Nanobody replacements against a periplasmic transport protein

The target is the periplasmic component of an ABC-type phosphate/phosphonate transport system.

Target sequence: MHLVSIAMYVTARPLADATAEFWSFLRHELLQAGLTDLPEKLDQAVPYDEAWLRPDLLLSQTCGYPFATRLRGRVRLVATPVYDHPGCDGPLMRSFVIVRKNSSLRSLEDLRGTMAAINSPDSNSGSNLFRAAVAPLSQGGRFFDRIIETGSHGNSIAAVAEGRADSAAIDCVTYANIRRFDSDHVQEVRIIAETPKGPGLPFITSGDASDDRAFLLRRALRAAIKEPSLAAMRATLGLVDFSVLSEADYEPLLSLAGDALPPLKA

Starting nanobody (VHH), numbered sequentially along the chain: EVQLVESGGGLVQPGGSLTLSCAASGSISGLYGMAWYRQAPGKKRELVAGIIDSGGTNYMDSVKGRFTISRDNAKNSVYLQMNSLRAEDTAVYYCAALDESKVITMYWGQGTLVTVSS

Predicted starting complex, target first:
Amino acid sequence: MHLVSIAMYVTARPLADATAEFWSFLRHELLQAGLTDLPEKLDQAVPYDEAWLRPDLLLSQTCGYPFATRLRGRVRLVATPVYDHPGCDGPLMRSFVIVRKNSSLRSLEDLRGTMAAINSPDSNSGSNLFRAAVAPLSQGGRFFDRIIETGSHGNSIAAVAEGRADSAAIDCVTYANIRRFDSDHVQEVRIIAETPKGPGLPFITSGDASDDRAFLLRRALRAAIKEPSLAAMRATLGLVDFSVLSEADYEPLLSLAGDALPPLKA
Amino acid sequence: EVQLVESGGGLVQPGGSLTLSCAASGSISGLYGMAWYRQAPGKKRELVAGIIDSGGTNYMDSVKGRFTISRDNAKNSVYLQMNSLRAEDTAVYYCAALDESKVITMYWGQGTLVTVSS
């Protein structure tokens, strides 16, 4: 049985239902193309970051920074989704830098010496793009006084809304999803800046996958974009297209790795 | 491909002044920010001054009031005016640029040596 895990944006029931419908359609297309041992349901048991390197992986979604770094040469890129939410530019996306609605903080410069929330240290959208945005403003290799790790973009929004952090960078697609489907904390924050652009969260398959498998996966993804009966599913996800980027399109993220930019906090 | 070309380094006496220039060449249409870094022998590279697209600037404490970063957007260039130079300012100075015309990419110049000596 192949492993299929699409979990990166599944933060509310409508998104879970749309993602399940998306997989059901892809599964049908792949069965018709002759693939076998395809699960009826998306995996929910394997942590998504463990799933990425499983030899039995058929399809998953990952973050651009892990893809460019620790997954490099170990997984195969299928396609990069294109979303139509604010902050998206084709397969590229910005993060929104948020503060509490009533905060006196108005610009990136004002965030110096304050407390930030990040979802995780290897998140491109929540950590690396934040680092890039403030890098020219960092002093002595430091910018924030304190950082808390929250585990998710939703938790980062909550931390800012509740005053447990002063700011966060939030994936623009996740922000749109939470605004639409779980808006309580989003109503208590405001956007003060957008980060530079990073690549979208690519779909991947096993590093051992054949060219034929990659082709069939891409064809199934394109079919989902064109299928009229999936229009409501696509609208729920904000999904409008897929772009076949290359490993080279992700390599610029290496220029942000290591000591190339100041850390957010030592 | 983007190339950064630094100029203006050299030998100068304590208390003197230099202006460093950095021009970005090639296809750079979405410049987010530019910065000057320096690296003295045996030390880590450190940010000296930076400027972002919105006009925000930053300086390391030891150069504040002595150094001024400025930007010419029409030329995709950044300048570092260095006044009241001290021996501790001796380093190789590197220009860096954050380009966002596509995926955010950091580019580095090859560096220019500044020596402050009497």
């Amino acid at each position: 049985m192949h492993l299929v895990s699409i979990a990166m944006y599944v933060t509310a029931r409508p998104l879970a239902d749309a993602t399940a419908e998306f997989w059901s359609f892809l599964r049908h297309e792949l069965l018709q193309a002759g693939l076998t041992d395809l699960p009826e349901k998306l995996d929910q048991a394997v942590p998504y970051d463990e799933a990425w390197l499983r030899p039995d992986l058929l399809l998953s979604q990952t973050c651009g920074y892990p893809f460019a770094t620790r997954l490099r040469g170990r997984v195969r890129l299928v396609a990069t989704p294109v979303y139509d939410h604010p902050g998206c530019d084709g397969p590229l996306m910005r993060s929104f830098v948020i503060v509490r609605k009533n905060s006196s903080l108005r610009s990136l410069e004002d965030l110096r010496g304050t407390m930030a929330a990040i979802n995780s240290p290897d998140s491109n959208s929540g950590s690396n793009l934040f680092r890039a945005a403030v890098a020219p403003l960092s002093q002595g290799g430091r910018f924030f006084d304190r950082i808390i790790e929250t585990g998710s973009h939703g938790n980062s929004i909550a931390a800012v809304a509740e005053g447990r952090a002063d700011s966060a960078a939030i994936d623009c697609v996740t922000y749109a999803n939470i605004r639409r489907f779980d808006s309580d904390h989003v109503q208590e924050v405001r956007i003060i800046a957008e980060t530079p652009k990073g690549p979208g969260l690519p779909f991947i398959t096993s590093g051992d996958a054949s060219d034929d498998r990659a082709f069939l996966l891409r064809r199934a993804l394109r079919a989902a974009i064109k299928e009229p009966s999936l229009a409501a599913m696509r609208a729920t996800l904000g999904l409008v297209d897929f772009s076949v980027l290359s490993e080279a399109d992700y390599e610029p993220l290496l220029s942000l790795a290591g000591d190339a930019l100041p850390p957010l906090k030592a | 491909e983007v190339q950064l070309v630094e100029s203006g380094g050299g030998l100068v006496q304590p208390g003197g002044s230099l202006t460093l220039s950095c021009a970005a060449s090639g296809s750079i249409s979405g410049l987010y920010g530019m910065a000057w870094y320096r690296q003295a022998p045996g030390k880590k590279r450190e940010l000296v001054a930076g400027i972002i697209d919105s006009g925000g600037t930053n300086y390391m404490d030891s150069v504040k009031g002595r150094f001024t970063i400025s930007r010419d957007n029409a030329k995709n260039s950044v300048y570092l005016q260095m006044n009241s130079l001290r021996a501790e300012d001796t380093a190789v100075y590197y220009c860096a640029a954050l380009d966002e015309s596509k995926v955010i990419t950091m580019y580095w110049g090859q560096g220019t040596l500044v020596t402050v000596s009497s």

Every structure described here, like every gain, loss or neutral effect, is a computational estimate rather than a measurement.

Step 1. What happens when the binder receives Y32F in CDR1 and T105S in CDR3? Prediction: The effect is strongly negative, and the starting design stays. Y32 hydrogen-bonds to the backbone of target A133 and rests against target A133 and P196, while T105 touches target P252. Phenylalanine lacks the bonding hydroxyl, and serine lacks threonine's methyl group. Either loss could matter, but the variant cannot be placed reliably on the target.

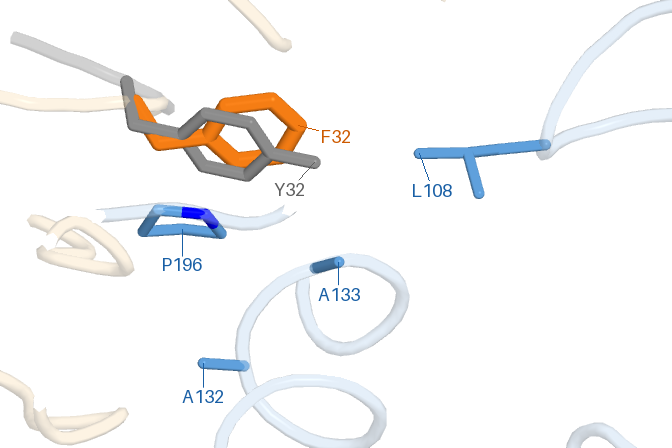
Binder Y32F near target L108, A132, A133 and P196, with the old side chain gray, the new one orange and target residues blue. Dashes in these pictures mark polar contacts in a single prediction; the discussion ignores those that don't recur across predictions.

Step 2. How does the starting binder respond to T105R alone? Prediction: This replacement is predicted to impair binding and is dropped. A long, positively charged side chain replaces the compact threonine beside P252, in a target helix. No dependable binding geometry emerges, so the contacts leave the decline unexplained.

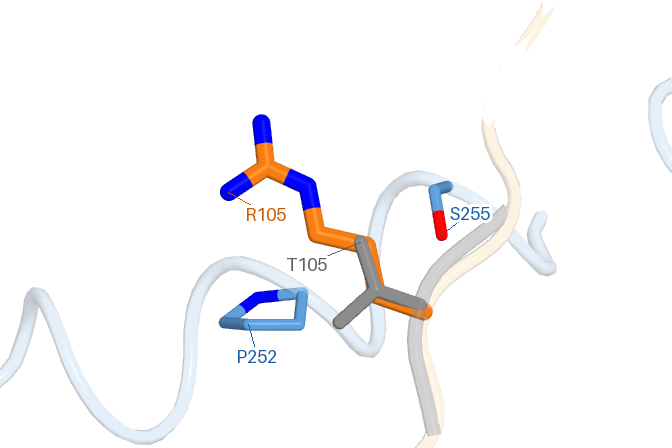
Binder T105R beside target P252 and S255.

Step 3. What follows from pairing G30S in the binder's CDR1 with N58S in CDR2? Prediction: The pair is expected to enhance affinity, and both replacements are kept. Position 30 has no persistent target contact before or after. S58 preserves asparagine's hydrogen bonds to target R112 and the L137 backbone, and still lies against L137, but lacks the bond to the target S138 backbone. A smaller polar residue seems sufficient here, although the contacts do not explain the gain and neither replacement can be credited alone.

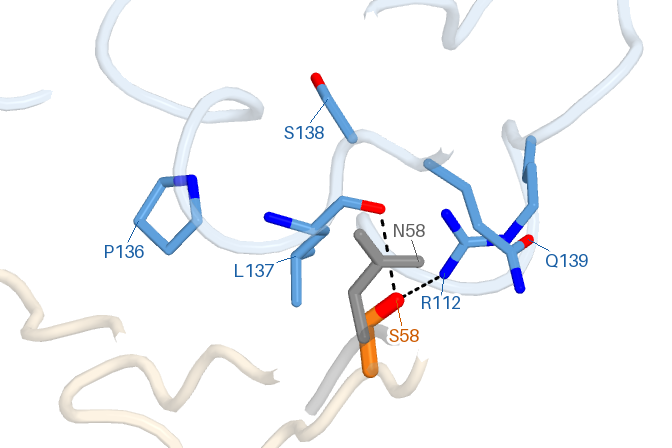
Binder N58S with target R112, L137, S138 and Q139.

Step 4. With S30 and S58 in the binder, what does T105R do? Prediction: Here it is predicted to be advantageous, and it joins the best design so far. Arginine leans on target P252 as threonine does, with no new salt bridge to account for the improvement. The contrast with step 2 suggests that a replacement's value can depend on the rest of the sequence.

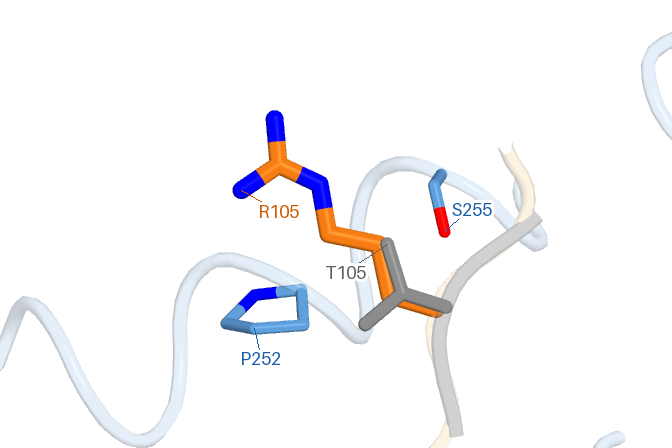
Binder T105R beside target P252 and S255.

Step 5. How do I52Q and T57I, both in the binder's CDR2, affect the design? Prediction: They are predicted to be very damaging and are discarded. I52 sits against target loop residues P136 and L137, whereas T57 only grazes target E109 and L137. The variant has no trustworthy bound arrangement. Putting polar glutamine against a nonpolar patch is a plausible cause, though this step does not isolate it.

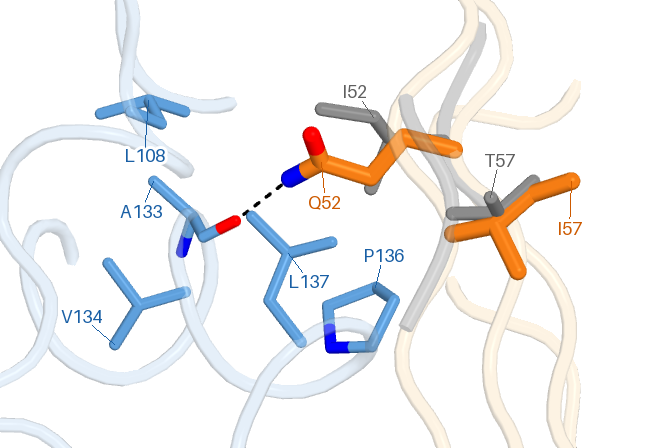
Binder I52Q and T57I near target L108, A133, P136 and L137.

Step 6. What is the effect of Y32L in the binder's CDR1? Prediction: Affinity is expected to fall sharply, so tyrosine stays. In the best design so far, Y32 contacts target A133, P136 and P196 and hydrogen-bonds to the A133 backbone. The leucine variant's placement is uncertain. Leucine is hydrophobic but has neither ring nor hydroxyl, which suggests that nonpolar character alone is insufficient.

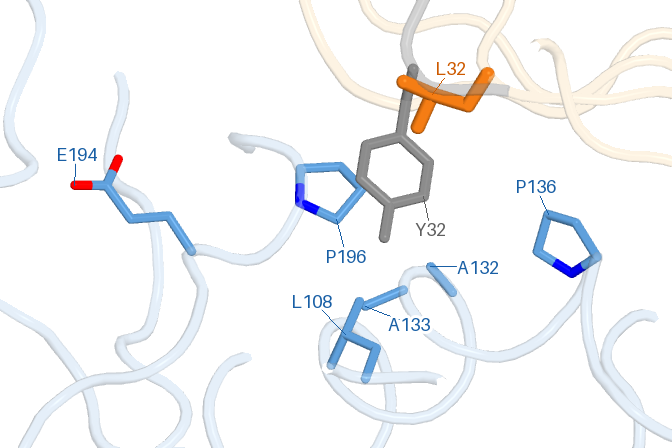
Binder Y32L among target A133, P136 and P196.

Step 7. What about Y32K at the same binder position? Prediction: This variant is far inferior by the score and is set aside. Lysine can donate hydrogen bonds, but its flexible, charged chain is probably a poor substitute for a flat ring against target A133, P136 and P196. Its own contacts cannot be assigned with confidence.

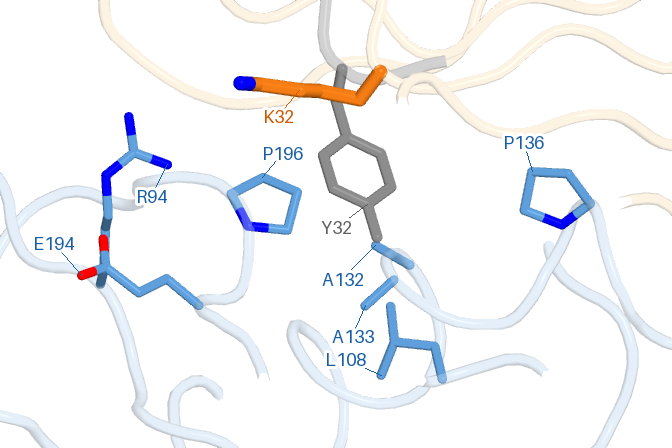
Binder Y32K with target R94, A133, P136, E194 and P196.

Step 8. How does L98H in the binder's CDR3 fare? Prediction: It is predicted to impair binding severely, and leucine is retained. L98 meets target P136, which binder Y32 and I52 also touch. The modelling yields no credible complex for histidine. Its polar ring may be ill suited to this nonpolar cluster, since a proline side chain offers no hydrogen-bonding partner.

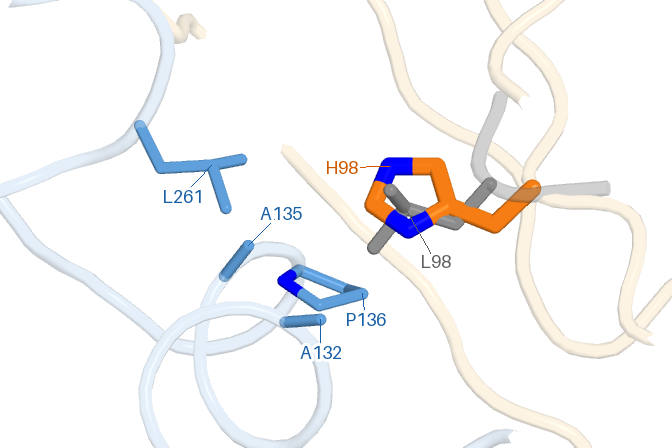
Binder L98H near target A132, A135, P136 and L261.

Step 9. What does Y32G do to the binder? Prediction: The predicted effect is strongly negative, and the design stays as it is. Glycine has no side chain to reach the target A133 backbone or cover target P136 and P196, and it may also loosen CDR1. The bound arrangement is unresolved, but the results for leucine, lysine and glycine together point to a need for tyrosine's particular shape and chemistry.

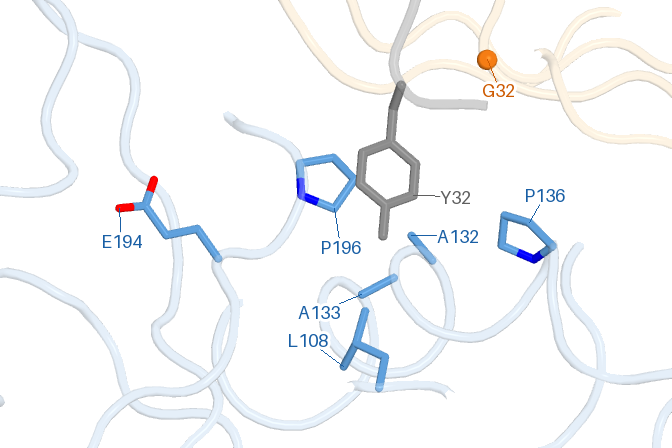
Binder Y32G among target A133, P136 and P196.

Step 10. One binder position along, what comes of G33A? Prediction: It is predicted to improve binding and is carried forward. G33 makes no lasting contact with the target, whereas alanine's methyl group reaches target P136. The likely benefit is that a small nonpolar group fills space beside the proline, and alanine may also steady the binder's backbone.

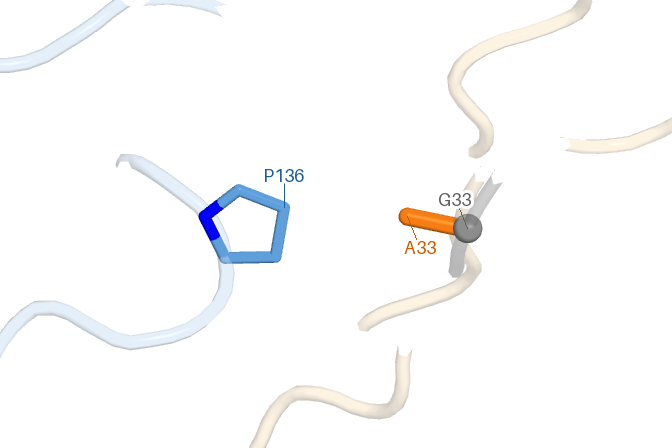
Binder G33A beside target P136.

Step 11. What results from K102W in the binder's CDR3? Prediction: The replacement is expected to reduce affinity greatly and is not kept. K102 only brushes target L92 and K197. Tryptophan settles against target P91, L92 and L245, but binder M106 loses its contact with target A260. Accommodating the large ring may disturb the rest of CDR3, so added contacts at one position need not make a better interface.

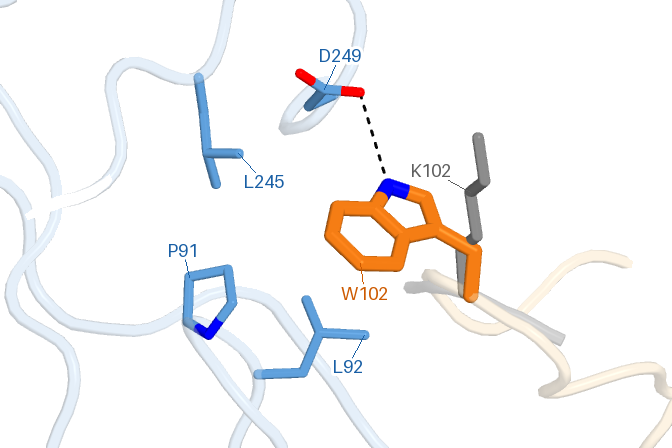
Binder K102W with target P91, L92, L245 and D249.

Step 12. How does the binder respond to I52Y in CDR2? Prediction: The result is far inferior by the score, so isoleucine stays. I52 contacts target P136 and L137, while tyrosine contacts target L108 and L137 and hydrogen-bonds to the A133 backbone. The binder shifts. Its Y32 gives up that same A133 bond, instead bonding to the target E194 backbone and touching T195. Binder Y37 gains a bond to the target P136 backbone, but binder L47 parts from target P136 and S138. The larger side chain appears to displace a more favorable arrangement.

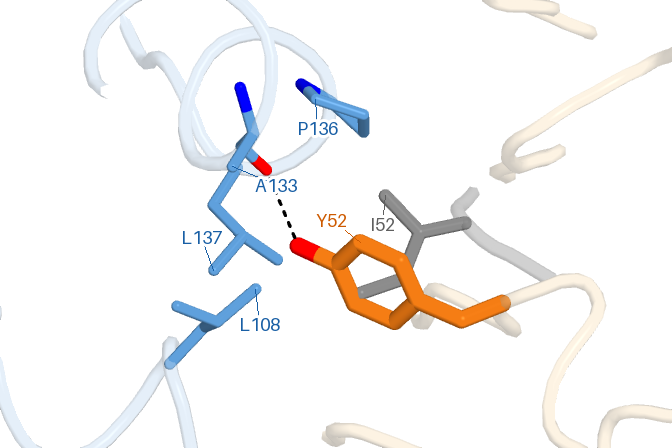
Binder I52Y near target L108, A133, P136 and L137.

Step 13. What happens with E100L and S101G in the binder's CDR3? Prediction: The pair is predicted to be highly damaging, and neither replacement is retained. E100 forms a salt bridge with target R94, lies against target P196 and bonds through its backbone to target K197, which S101 scarcely reaches. The variant cannot be positioned reliably. Leucine cannot form the salt bridge and glycine may make the loop too mobile, so either could contribute.

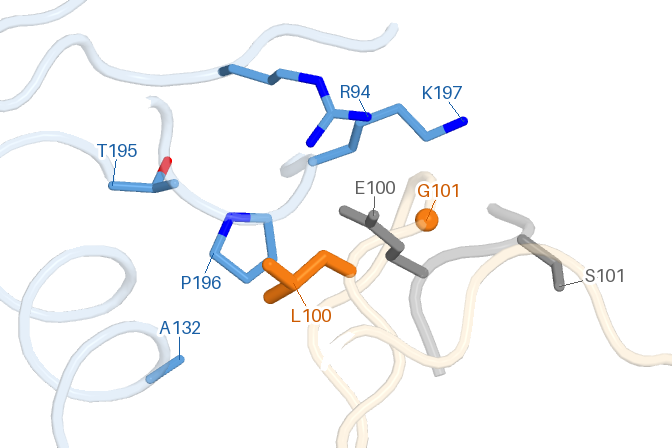
Binder E100L and S101G near target R94, P196 and K197.

Step 14. How do E100D and M106L in the same binder loop compare with the best design so far? Prediction: Together they are expected to enhance affinity, and both are adopted. D100 keeps glutamate's interactions, including the salt bridge to target R94, and adds packing against target K197 and a hydrogen bond to its backbone. L106, like methionine, bonds through its backbone to target S255 and touches target S255, A260 and L261. Elsewhere, the binder's S101 backbone gains a bond to target K197, and binder Y37 meets target P262. The shorter acid may draw the loop closer, but the gain belongs to the pair.

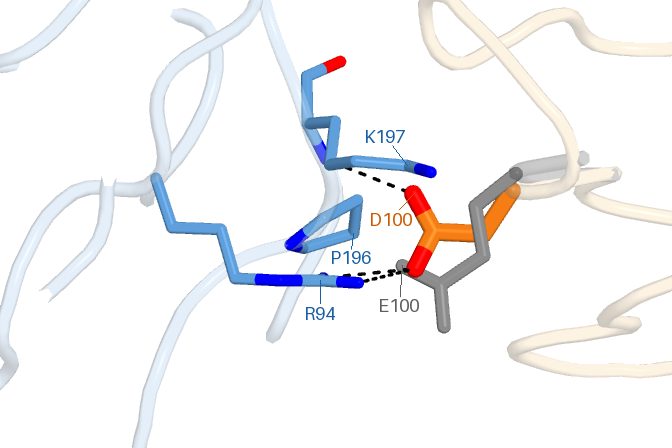
Binder E100D with target R94, P196 and K197.

Step 15. What is the outcome of T57I with S58M in the binder's CDR2? Prediction: The pair is predicted to be tolerated, with about the same standing, and is not adopted. Position 57 remains at the fringe of the interface. In the best design so far, S58 bonds to the backbones of target L137 and S138; methionine trades these bonds for broader packing along target L137, S138 and Q139. Binder D61 gains a hydrogen bond to target Q139, while binder Y37 loses target P262, so gains and losses may cancel. The tolerance of T57I here also makes I52Q the likelier cause in step 5.

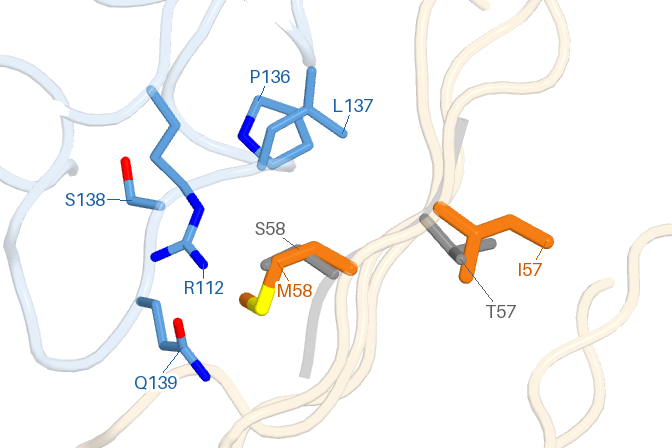
Binder S58M and T57I near target R112, L137, S138 and Q139.

The best design overall comes from step 14. It carries G30S, G33A, N58S, E100D, T105R and M106L, has a confidently modelled interface, and is far superior to the start by the score.

Final sequence: EVQLVESGGGLVQPGGSLTLSCAASGSISSLYAMAWYRQAPGKKRELVAGIIDSGGTSYMDSVKGRFTISRDNAKNSVYLQMNSLRAEDTAVYYCAALDDSKVIRLYWGQGTLVTVSS

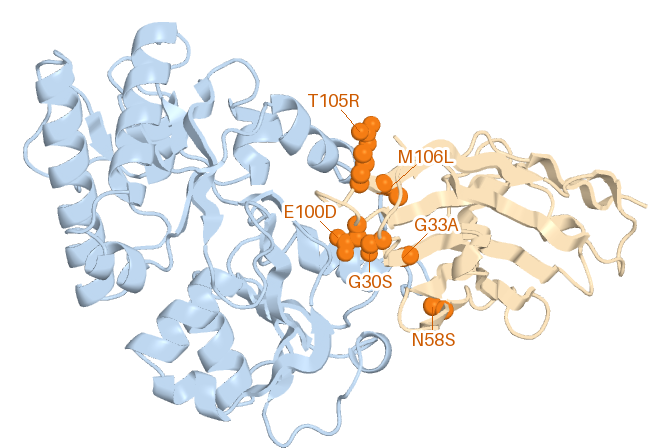
The whole final complex, with the target pale blue, the binder pale orange and side chains that differ from the start as orange spheres.

Against this target, the predictions favor a snug nonpolar surface around target P136 and L137, supplied by binder A33, L47, I52 and L98. Beside it, they favor tyrosine at binder position 32, with its ring against target P196 and its hydroxyl reaching the A133 backbone. Binder position 58 seems more permissive, accepting either a hydrogen-bonding serine or, alongside T57I, a methionine.

In CDR3, the favored pattern is an acid at position 100 facing target R94, with backbone hydrogen bonds from binder D100, S101 and I104 to target K197. Nonpolar V103 covers target P199, P252 and L253, and L106 covers target A260 and L261. Arginine at binder position 105 is favored only after S30 and S58 are in place. The predictions argue against replacing binder Y32, putting polar side chains into the cluster around target P136, removing the acid at 100 together with the serine at 101, or adding bulky aromatic rings at 52 or 102.